# A helical minibinder for a putative prophage DNA-binding protein

Target, a putative DNA-binding protein of prophage LambdaBa04 from Oscillospiraceae: MSNYFNFPEILYPKHVQEILNWRKDQVYNLFRSKNFPSEKVGNKYFIPKDRFWAWMGKQIPLESQKGA

Starting minibinder, 94 residues: HEERELERRLRRLERQLRENKRMFRELQEKKPRLKAELAEVRRRGGSKEDAEREFDLEIKVVVIKVMMKMLKIIIEELKEEIEEVEREIEALNN

Structure prediction before any mutation:
Amino acid sequence: MSNYFNFPEILYPKHVQEILNWRKDQVYNLFRSKNFPSEKVGNKYFIPKDRFWAWMGKQIPLESQKGA
Amino acid sequence: HEERELERRLRRLERQLRENKRMFRELQEKKPRLKAELAEVRRRGGSKEDAEREFDLEIKVVVIKVMMKMLKIIIEELKEEIEEVEREIEALNN
């Protein structure tokens, strides 16, 4: 719980797996999806931490944040 | 001057606390509806549309859980900061 701010600036699938508490296959399905703003260099996936958090915020539209 | 800066910071912190609490309550309301929808799609299952919907819902459920954890931490930190600023203001007035 207290560790989500301590992840590195570049997140690999293992980091996202820890954050989401998901199975490895679910995490890789996420990295392959078109709506997940990850990067792929060779066969290695990653996502910048700030981009990951911004993406998370877009998944659940909040009424309290509209018009703010 | 110093007290006015502390009071301004206090009002800012209190606004942030209310905003984060409001966001948490909104997520709290959405979570059970999303979980119920996920359970229905899993029970119905079998089509390609159902599999895609299931994955989308799995994403939303995990995101809402993580966001609620983040907000809990932020709210606790804001409460601690507010208490510290209040003690500082009290010290200046006594």
């Amino acid at each position: 719980m207290s560790n989500y701010f301590n992840f590195p600036e570049i997140l690999y699938p293992k980091h996202v797996q820890e954050i989401l508490n998901w199975r490895k296959d679910q995490v890789y399905n996420l990295f392959r999806s078109k709506n997940f703003p990850s990067e792929k260099v060779g066969n290695k996936y990653f996502i910048p931490k700030d981009r990951f958090w911004a993406w998370m915020g877009k998944q659940i539209p909040l009424e309290s944040q509209k018009g703010a | 001057h110093e007290e006015r800066e502390l009071e301004r910071r206090l009002r800012r912190l209190e606004r942030q606390l209310r905003e984060n609490k409001r966001m948490f309550r909104e997520l709290q309301e959405k979570k059970p509806r999303l979980k119920a929808e996920l359970a229905e799609v899993r029970r119905r299952g079998g089509s390609k549309e159902d599999a895609e919907r299931e994955f989308d819902l799995e994403i939303k459920v995990v995101v809402i859980k993580v966001m609620m954890k983040m907000l809990k931490i932020i709210i606790e930190e804001l409460k601690e900061e507010i208490e510290e600023v209040e003690r500082e203001i009290e010290a200046l007035n006594n």

The site combines a largely hydrophobic face of the target (Tyr4, Ile19, Leu20, Trp22, Leu30, Trp53, Trp55 and Met56) with a stretch near its C-terminus, Gln59 to Gln65. The binder's helix 2 lies along the face, while helix 1 meets the C-terminal stretch.

Every structure and binding outcome here is computed rather than measured. Each candidate adds mutations to the best design so far, initially the starting binder, and is compared with it.

## Anchors on the two helices

Which label fits Met23Leu, Phe55Leu and Val62Leu together: beneficial, detrimental or neutral?

Prediction: Strongly detrimental. Originally, Met23 rests on target Leu62 and Gln65, Phe55 on target Trp22, Asn29 and Leu30, and Val62 on target Leu20 and Trp22. The leucines stay hydrophobic but reshape each patch, and no reliable bound arrangement emerges.

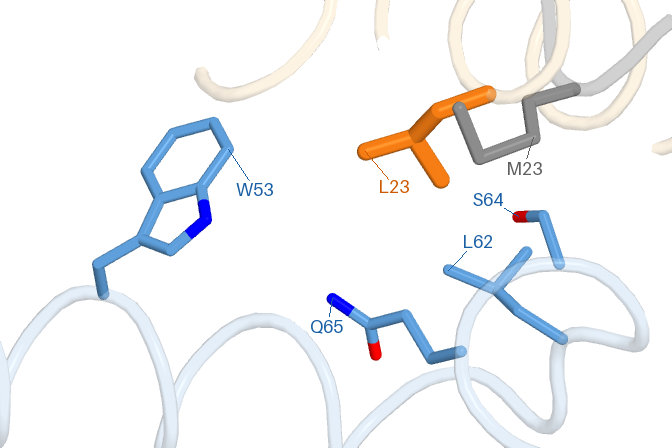
Met23Leu near target Leu62, Ser64 and Gln65, with the old side chain gray, the new one orange and target residues blue. The close-ups each come from a single predicted structure, whose polar contacts are dashed; the text goes by what most predictions agree on, which may be fewer bonds.

Do Glu26Asn and Val63Met improve complementarity with the target?

Prediction: No, binding worsens greatly, leaving the complex uncertain. Glu26 hydrogen-bonds to target Ser64 and the backbone of target Glu63 and Ser64, which a shorter, neutral asparagine may struggle to match. Val63 sits against target Trp55, Met56 and Gln59, where methionine may be too long.

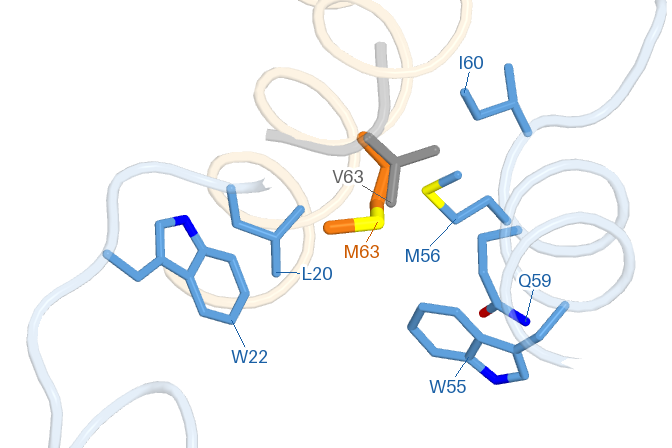
Val63Met among target Trp55, Met56, Gln59 and Ile60.

In the model, do Glu58Phe and Ile73Val tighten or loosen the complex?

Prediction: They loosen it sharply, and the binder's placement becomes unreliable. Glu58 only grazes target Trp22 and Gln26, while Ile73 leans on target Tyr4. Valine may fall short of that ring, but the two effects cannot be separated.

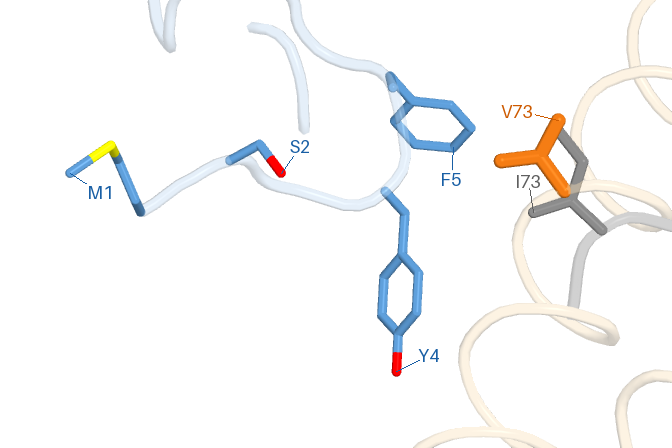
Ile73Val near target Tyr4 and Phe5.

Is binding impaired by Glu26Lys and Val63Met?

Prediction: Yes, severely, with no dependable docking. Lysine reverses Glu26's charge and cannot accept hydrogen bonds from the target backbone. Methionine again replaces the compact Val63, but position 26 changes both times, so neither mutation is isolated.

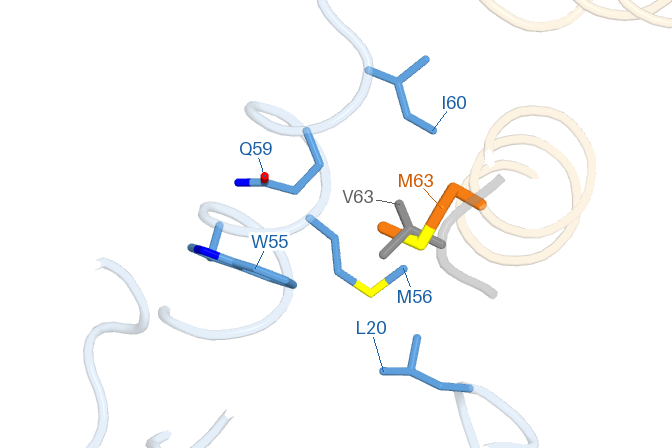
Val63Met beside target Leu20, Trp55 and Met56.

## Helix 2 along the hydrophobic face

How do Lys60His and Val62Ile affect binding?

Prediction: Very unfavourably; the binder finds no convincing position. Lys60 lies against target Ile60, a contact that histidine's short ring may not reproduce. Isoleucine adds branched bulk where Val62 already meets target Leu20 and Trp22.

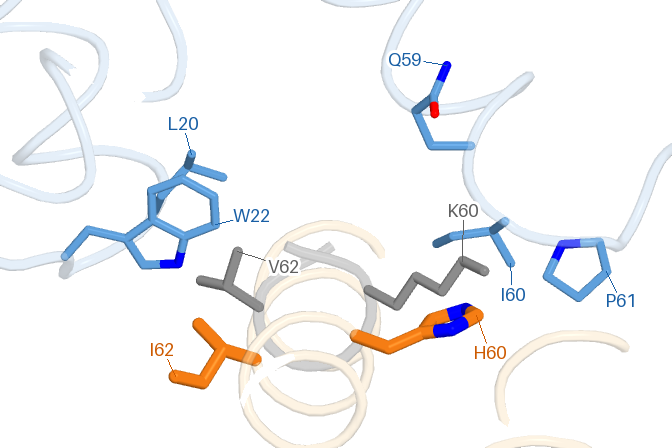
Val62Ile and Lys60His with target Leu20, Trp22 and Ile60.

Are Val62Ile, Val66Ile and Ile73Leu beneficial, detrimental or neutral?

Prediction: Strongly detrimental, with no trustworthy complex. Val66 nestles against target Ile19, Leu20 and Met56, one helical turn from Val62. Enlarging both valines could hold the helix off the surface, while leucine changes the shape offered to target Tyr4.

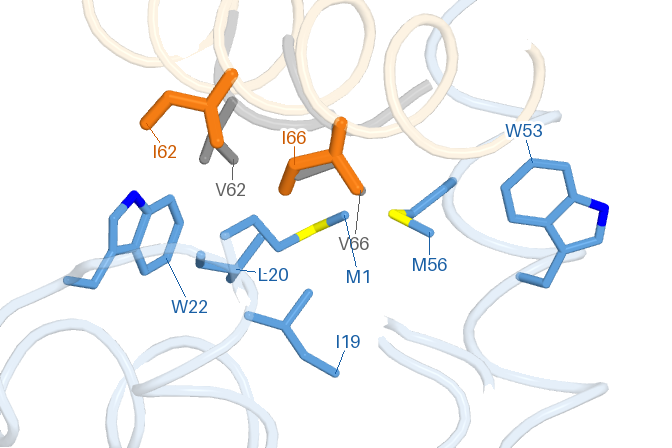
Val66Ile and Val62Ile facing target Ile19, Leu20, Trp22 and Met56.

Do Lys60Leu and Met70Tyr improve the fit?

Prediction: No, binding is much worse and its geometry unresolved. Leucine removes the charge and length of Lys60 beside target Ile60. Met70 contacts target Tyr4 and Trp53, and its backbone hydrogen-bonds to that tyrosine. A rigid ring may settle there less easily than flexible methionine.

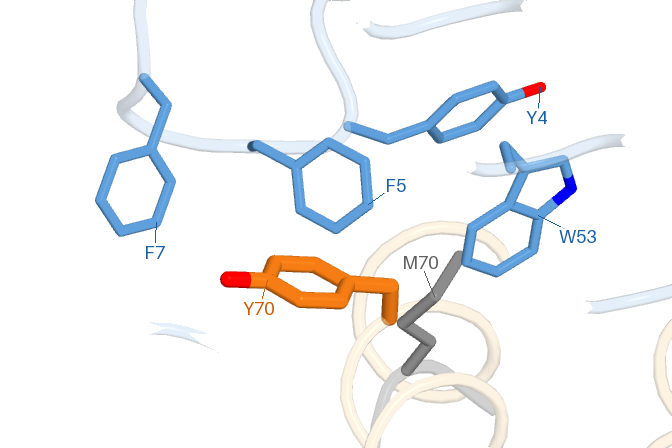
Met70Tyr near target Tyr4, Phe5 and Trp53.

Do Glu26Met, Ile59Gln and Val66Ile tighten or loosen the modelled complex?

Prediction: They loosen it greatly, and no clear binding mode remains. Methionine cannot make Glu26's hydrogen bonds, glutamine puts a polar group where Ile59 meets target Leu30 and Trp55, and position 66 grows again. Any of these could contribute.

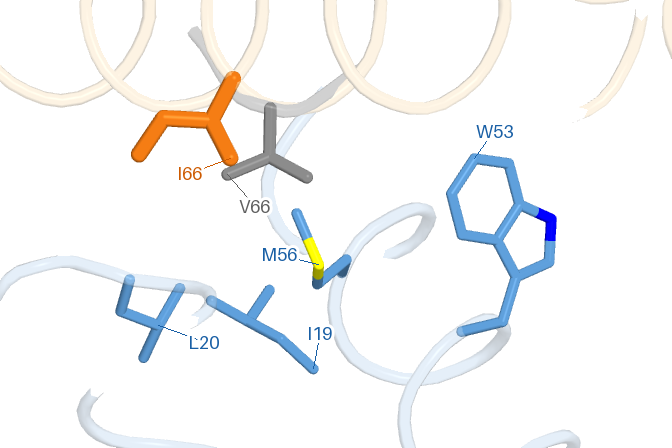
Val66Ile among target Ile19, Leu20, Trp53 and Met56.

Is binding impaired by Val62Ala and Val66Ala?

Prediction: Not at all; it is enhanced, and this becomes the best design so far. Ala62 still touches target Leu20 and Trp22, while Ala66 keeps target Ile19 but eases off Leu20 and Met56. Binder Ile59 now reaches target Trp22, and binder Lys30 loses its packing against target Leu62. The small alanines may let the helix seat better, though the credit belongs to the pair.

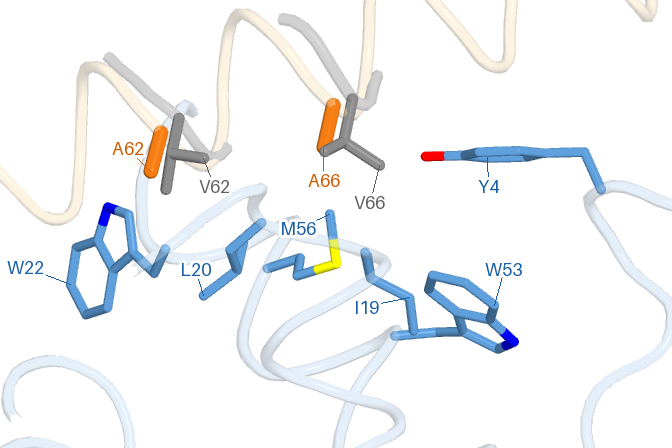
Val66Ala and Val62Ala opposite target Ile19, Leu20, Trp22 and Met56.

## The edges of the interface

What is the effect of Glu19Leu, Arg53Glu and Leu71Arg?

Prediction: Favourable: binding improves, and all three join the alanines in the best design so far. None of the original residues has a lasting target contact. Leu19 now rests on target Ser64 as binder Arg22 leaves it, and binder Phe55 gains packing against target Trp22. Glu53 and Arg71 make no stable contact, so any contribution from them is probably indirect.

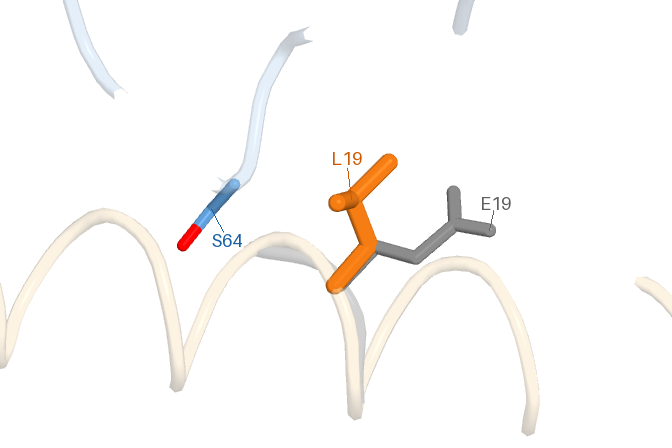
Glu19Leu beside target Ser64.

Which label suits Phe55Tyr, Glu58Gln and Arg71Tyr: beneficial, detrimental or neutral?

Prediction: Detrimental. Where Phe55 sits firmly on target Trp22, Asn29 and Leu30, Tyr55 only brushes the last two, and binder Ile59 also loses target Leu30. The added hydroxyl may unsettle the ring. Gln58 stays marginal, and Tyr71's new contact with target Leu62 does not make up the loss.

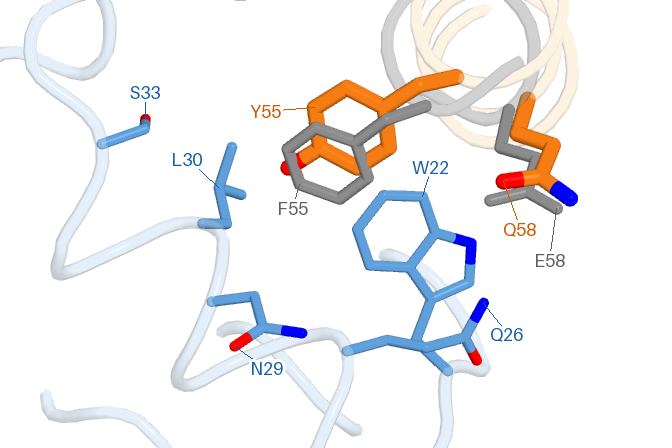
Phe55Tyr and Glu58Gln near target Trp22, Gln26, Asn29 and Leu30.

Do Met67Trp and Ile74Tyr improve complementarity?

Prediction: No, binding is about the same, and neither is kept. Trp67 gives up methionine's contacts with target Ile60 and Leu62, instead resting on target Met56 and hydrogen-bonding to its backbone. Tyr74 loses isoleucine's contact with target Phe5. The gains and losses may cancel.

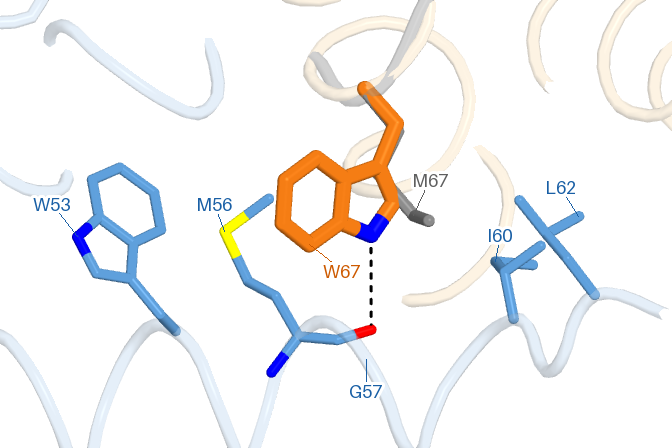
Met67Trp near target Met56, Ile60 and Leu62.

## The middle of the interface

In the model, do Ile59Val and Ala66Tyr tighten or loosen the complex?

Prediction: They loosen it. The shorter Val59 keeps target Trp22 and Trp55 but loses Leu30 and Gln59. Tyr66 turns alanine's light touch into packing on target Ile19, Trp53 and Met56, plus a hydrogen bond to the target Tyr4 backbone. Yet binder Met70 loses target Trp53 and binder Ile73 loses target Phe5, suggesting that the ring displaces its neighbours.

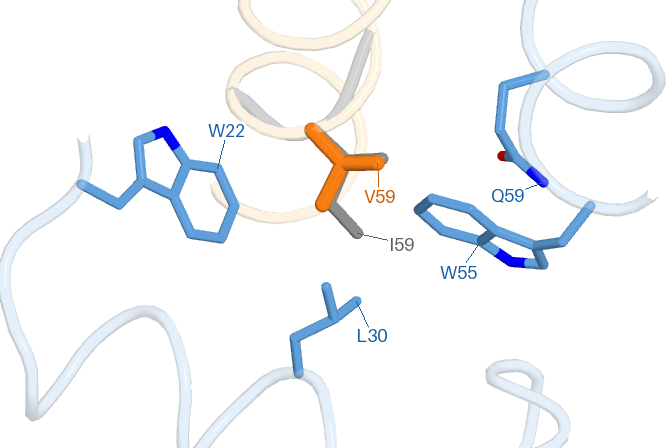
Ile59Val among target Trp22, Leu30, Trp55 and Gln59.

Is binding impaired by Glu26Asp and Val63Ile?

Prediction: Yes, it is impaired. Asp26 still hydrogen-bonds to target Ser64 but loses the backbone bond to target Glu63 and the packing on target Leu62 and Glu63, so charge alone seems insufficient. Ile63 touches the same residues as valine, while binder Ile59 and Met67 lose target Gln59 and Leu62, respectively.

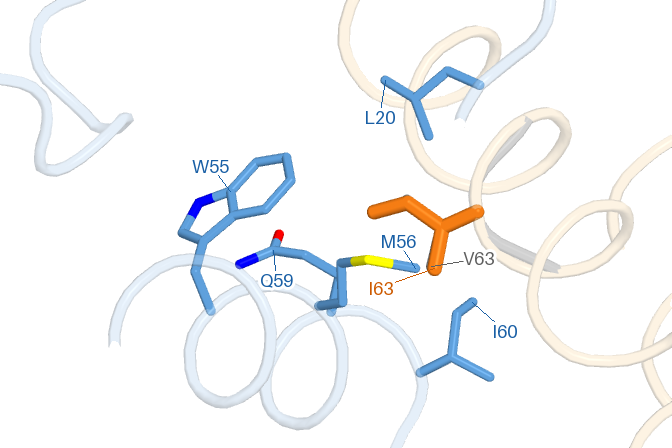
Val63Ile against target Trp55, Met56, Gln59 and Ile60.

How do Ile59Leu, Ala66Leu and Lys69Arg affect binding?

Prediction: Unfavourably: binding suffers. Leu59 loses target Gln59, Leu66 presses on target Ile19 and Met56, and Arg69 trades packing on target Tyr4 for a hydrogen bond to the target Ile19 backbone. Binder Val63 loses target Trp55 and Gln59, as might happen if bulk at position 66 props the helix up.

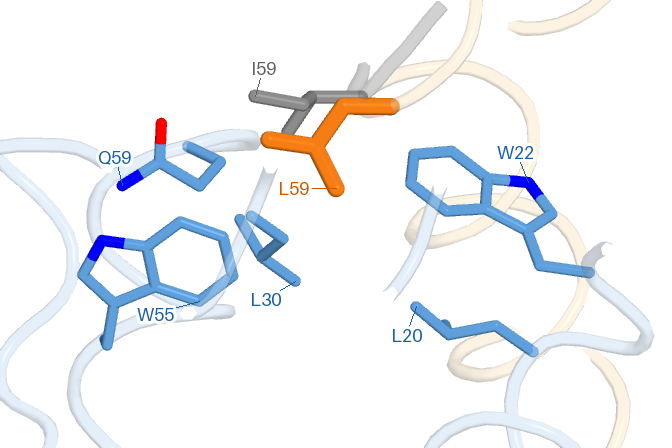
Ile59Leu near target Trp22, Leu30, Trp55 and Gln59.

## Helix 1 and the surrounding surface

Are Leu27Ile and Lys30Pro beneficial, detrimental or neutral?

Prediction: Strongly detrimental. Position 27 shifts from target Leu62 to Ile60, and Pro30 loses lysine's faint contacts. Binder Leu19, Met23 and Glu26 lose their packing on target Ser64, Gln65 and Leu62, respectively, although binder Met67 gains target Met56. Proline lacks the backbone hydrogen a helix needs and may distort helix 1.

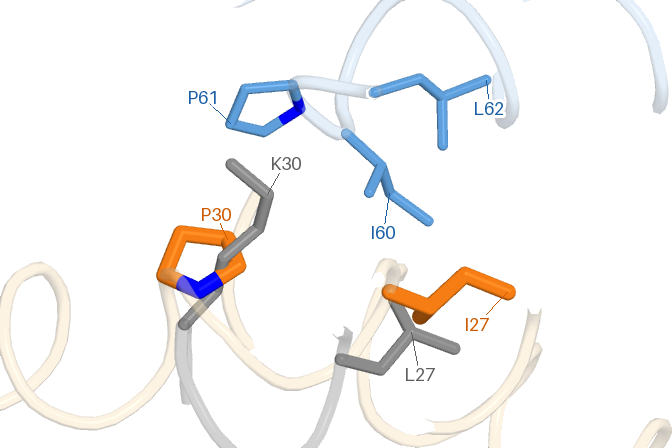
Leu27Ile and Lys30Pro beside target Ile60, Pro61 and Leu62.

Do Glu26Gln, Ala62Arg and Ile74His improve the fit?

Prediction: No, binding is essentially unchanged, and they are not carried forward. Gln26 keeps glutamate's packing and its bond to the target Glu63 backbone, but not the bonds to target Ser64. His74 leaves target Phe5, and a few other packing contacts lapse. Perhaps in compensation, Arg62 retains target Leu20 and Trp22 and hydrogen-bonds to the target Asn21 backbone, while binder Glu58 bonds to target Gln26.

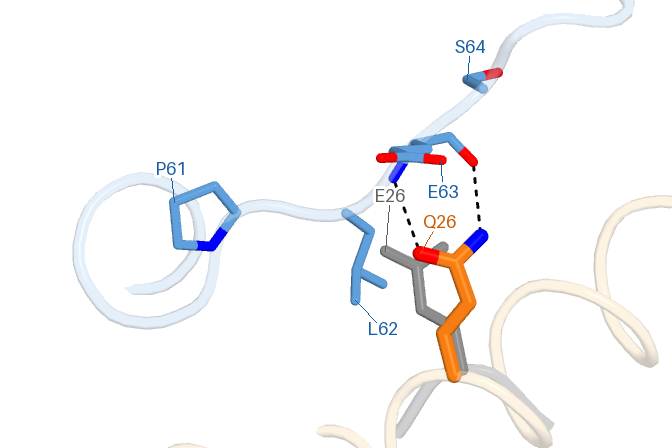
Glu26Gln alongside target Leu62, Glu63 and Ser64.

Do Glu14Lys and Glu86Lys tighten or loosen the modelled complex?

Prediction: Neither; it is about the same, and they are not kept. Both positions lack steady target contact before and after, which probably explains why reversing their charges matters little.

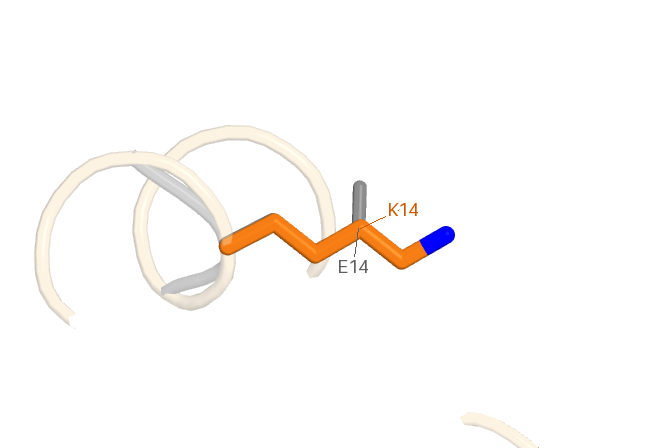
Glu14Lys, with no target residue close enough to be drawn.

## What the target wants from a binder

The best design overall carries Glu19Leu, Arg53Glu, Val62Ala, Val66Ala and Leu71Arg. Its modelled interface is confident, and it is predicted to bind far better than the start.

Final sequence: HEERELERRLRRLERQLRLNKRMFRELQEKKPRLKAELAEVRRRGGSKEDAEEEFDLEIKVAVIKAMMKMRKIIIEELKEEIEEVEREIEALNN

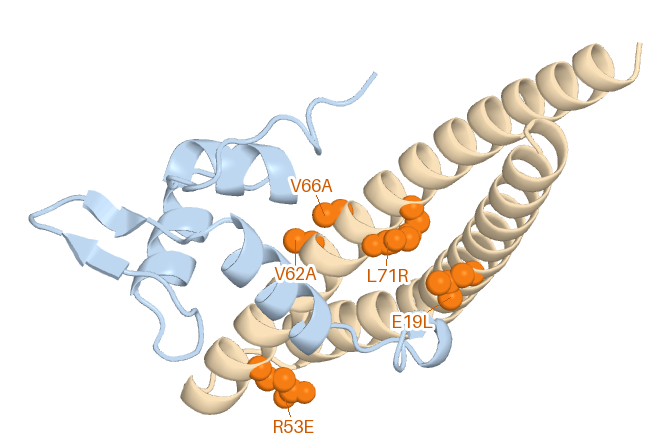
The final complex, with the target pale blue, the binder pale orange and side chains that differ from the start as orange spheres.

On helix 2, the predictions favour a hydrophobic stripe of well-matched shapes: Phe55 and Ile59 over target Trp22 and Leu30, compact Val63 against target Trp55 and Met56, and Met70 against target Tyr4 and Trp53. Binder Lys60, Ile64 and Met67 cover target Ile60, while Ile73 and Ile74 reach target Phe5. Alanine is favoured at binder positions 62 and 66, although a flexible arginine at 62 is tolerated in one combination.

On helix 1, they favour hydrophobic Leu19, Met23 and Leu27 along the target's C-terminal stretch. Position 26 appears to need a side chain long and polar enough to hydrogen-bond to the backbone there: glutamate, or possibly glutamine.

The predictions argue against enlarging positions 63 and 66, placing leucine or isoleucine at 62, altering Phe55 or Ile59, and putting proline in helix 1. Since every candidate combines mutations, these preferences remain inferences, but a good fit along the whole helix appears to matter more than extra contacts from one large side chain.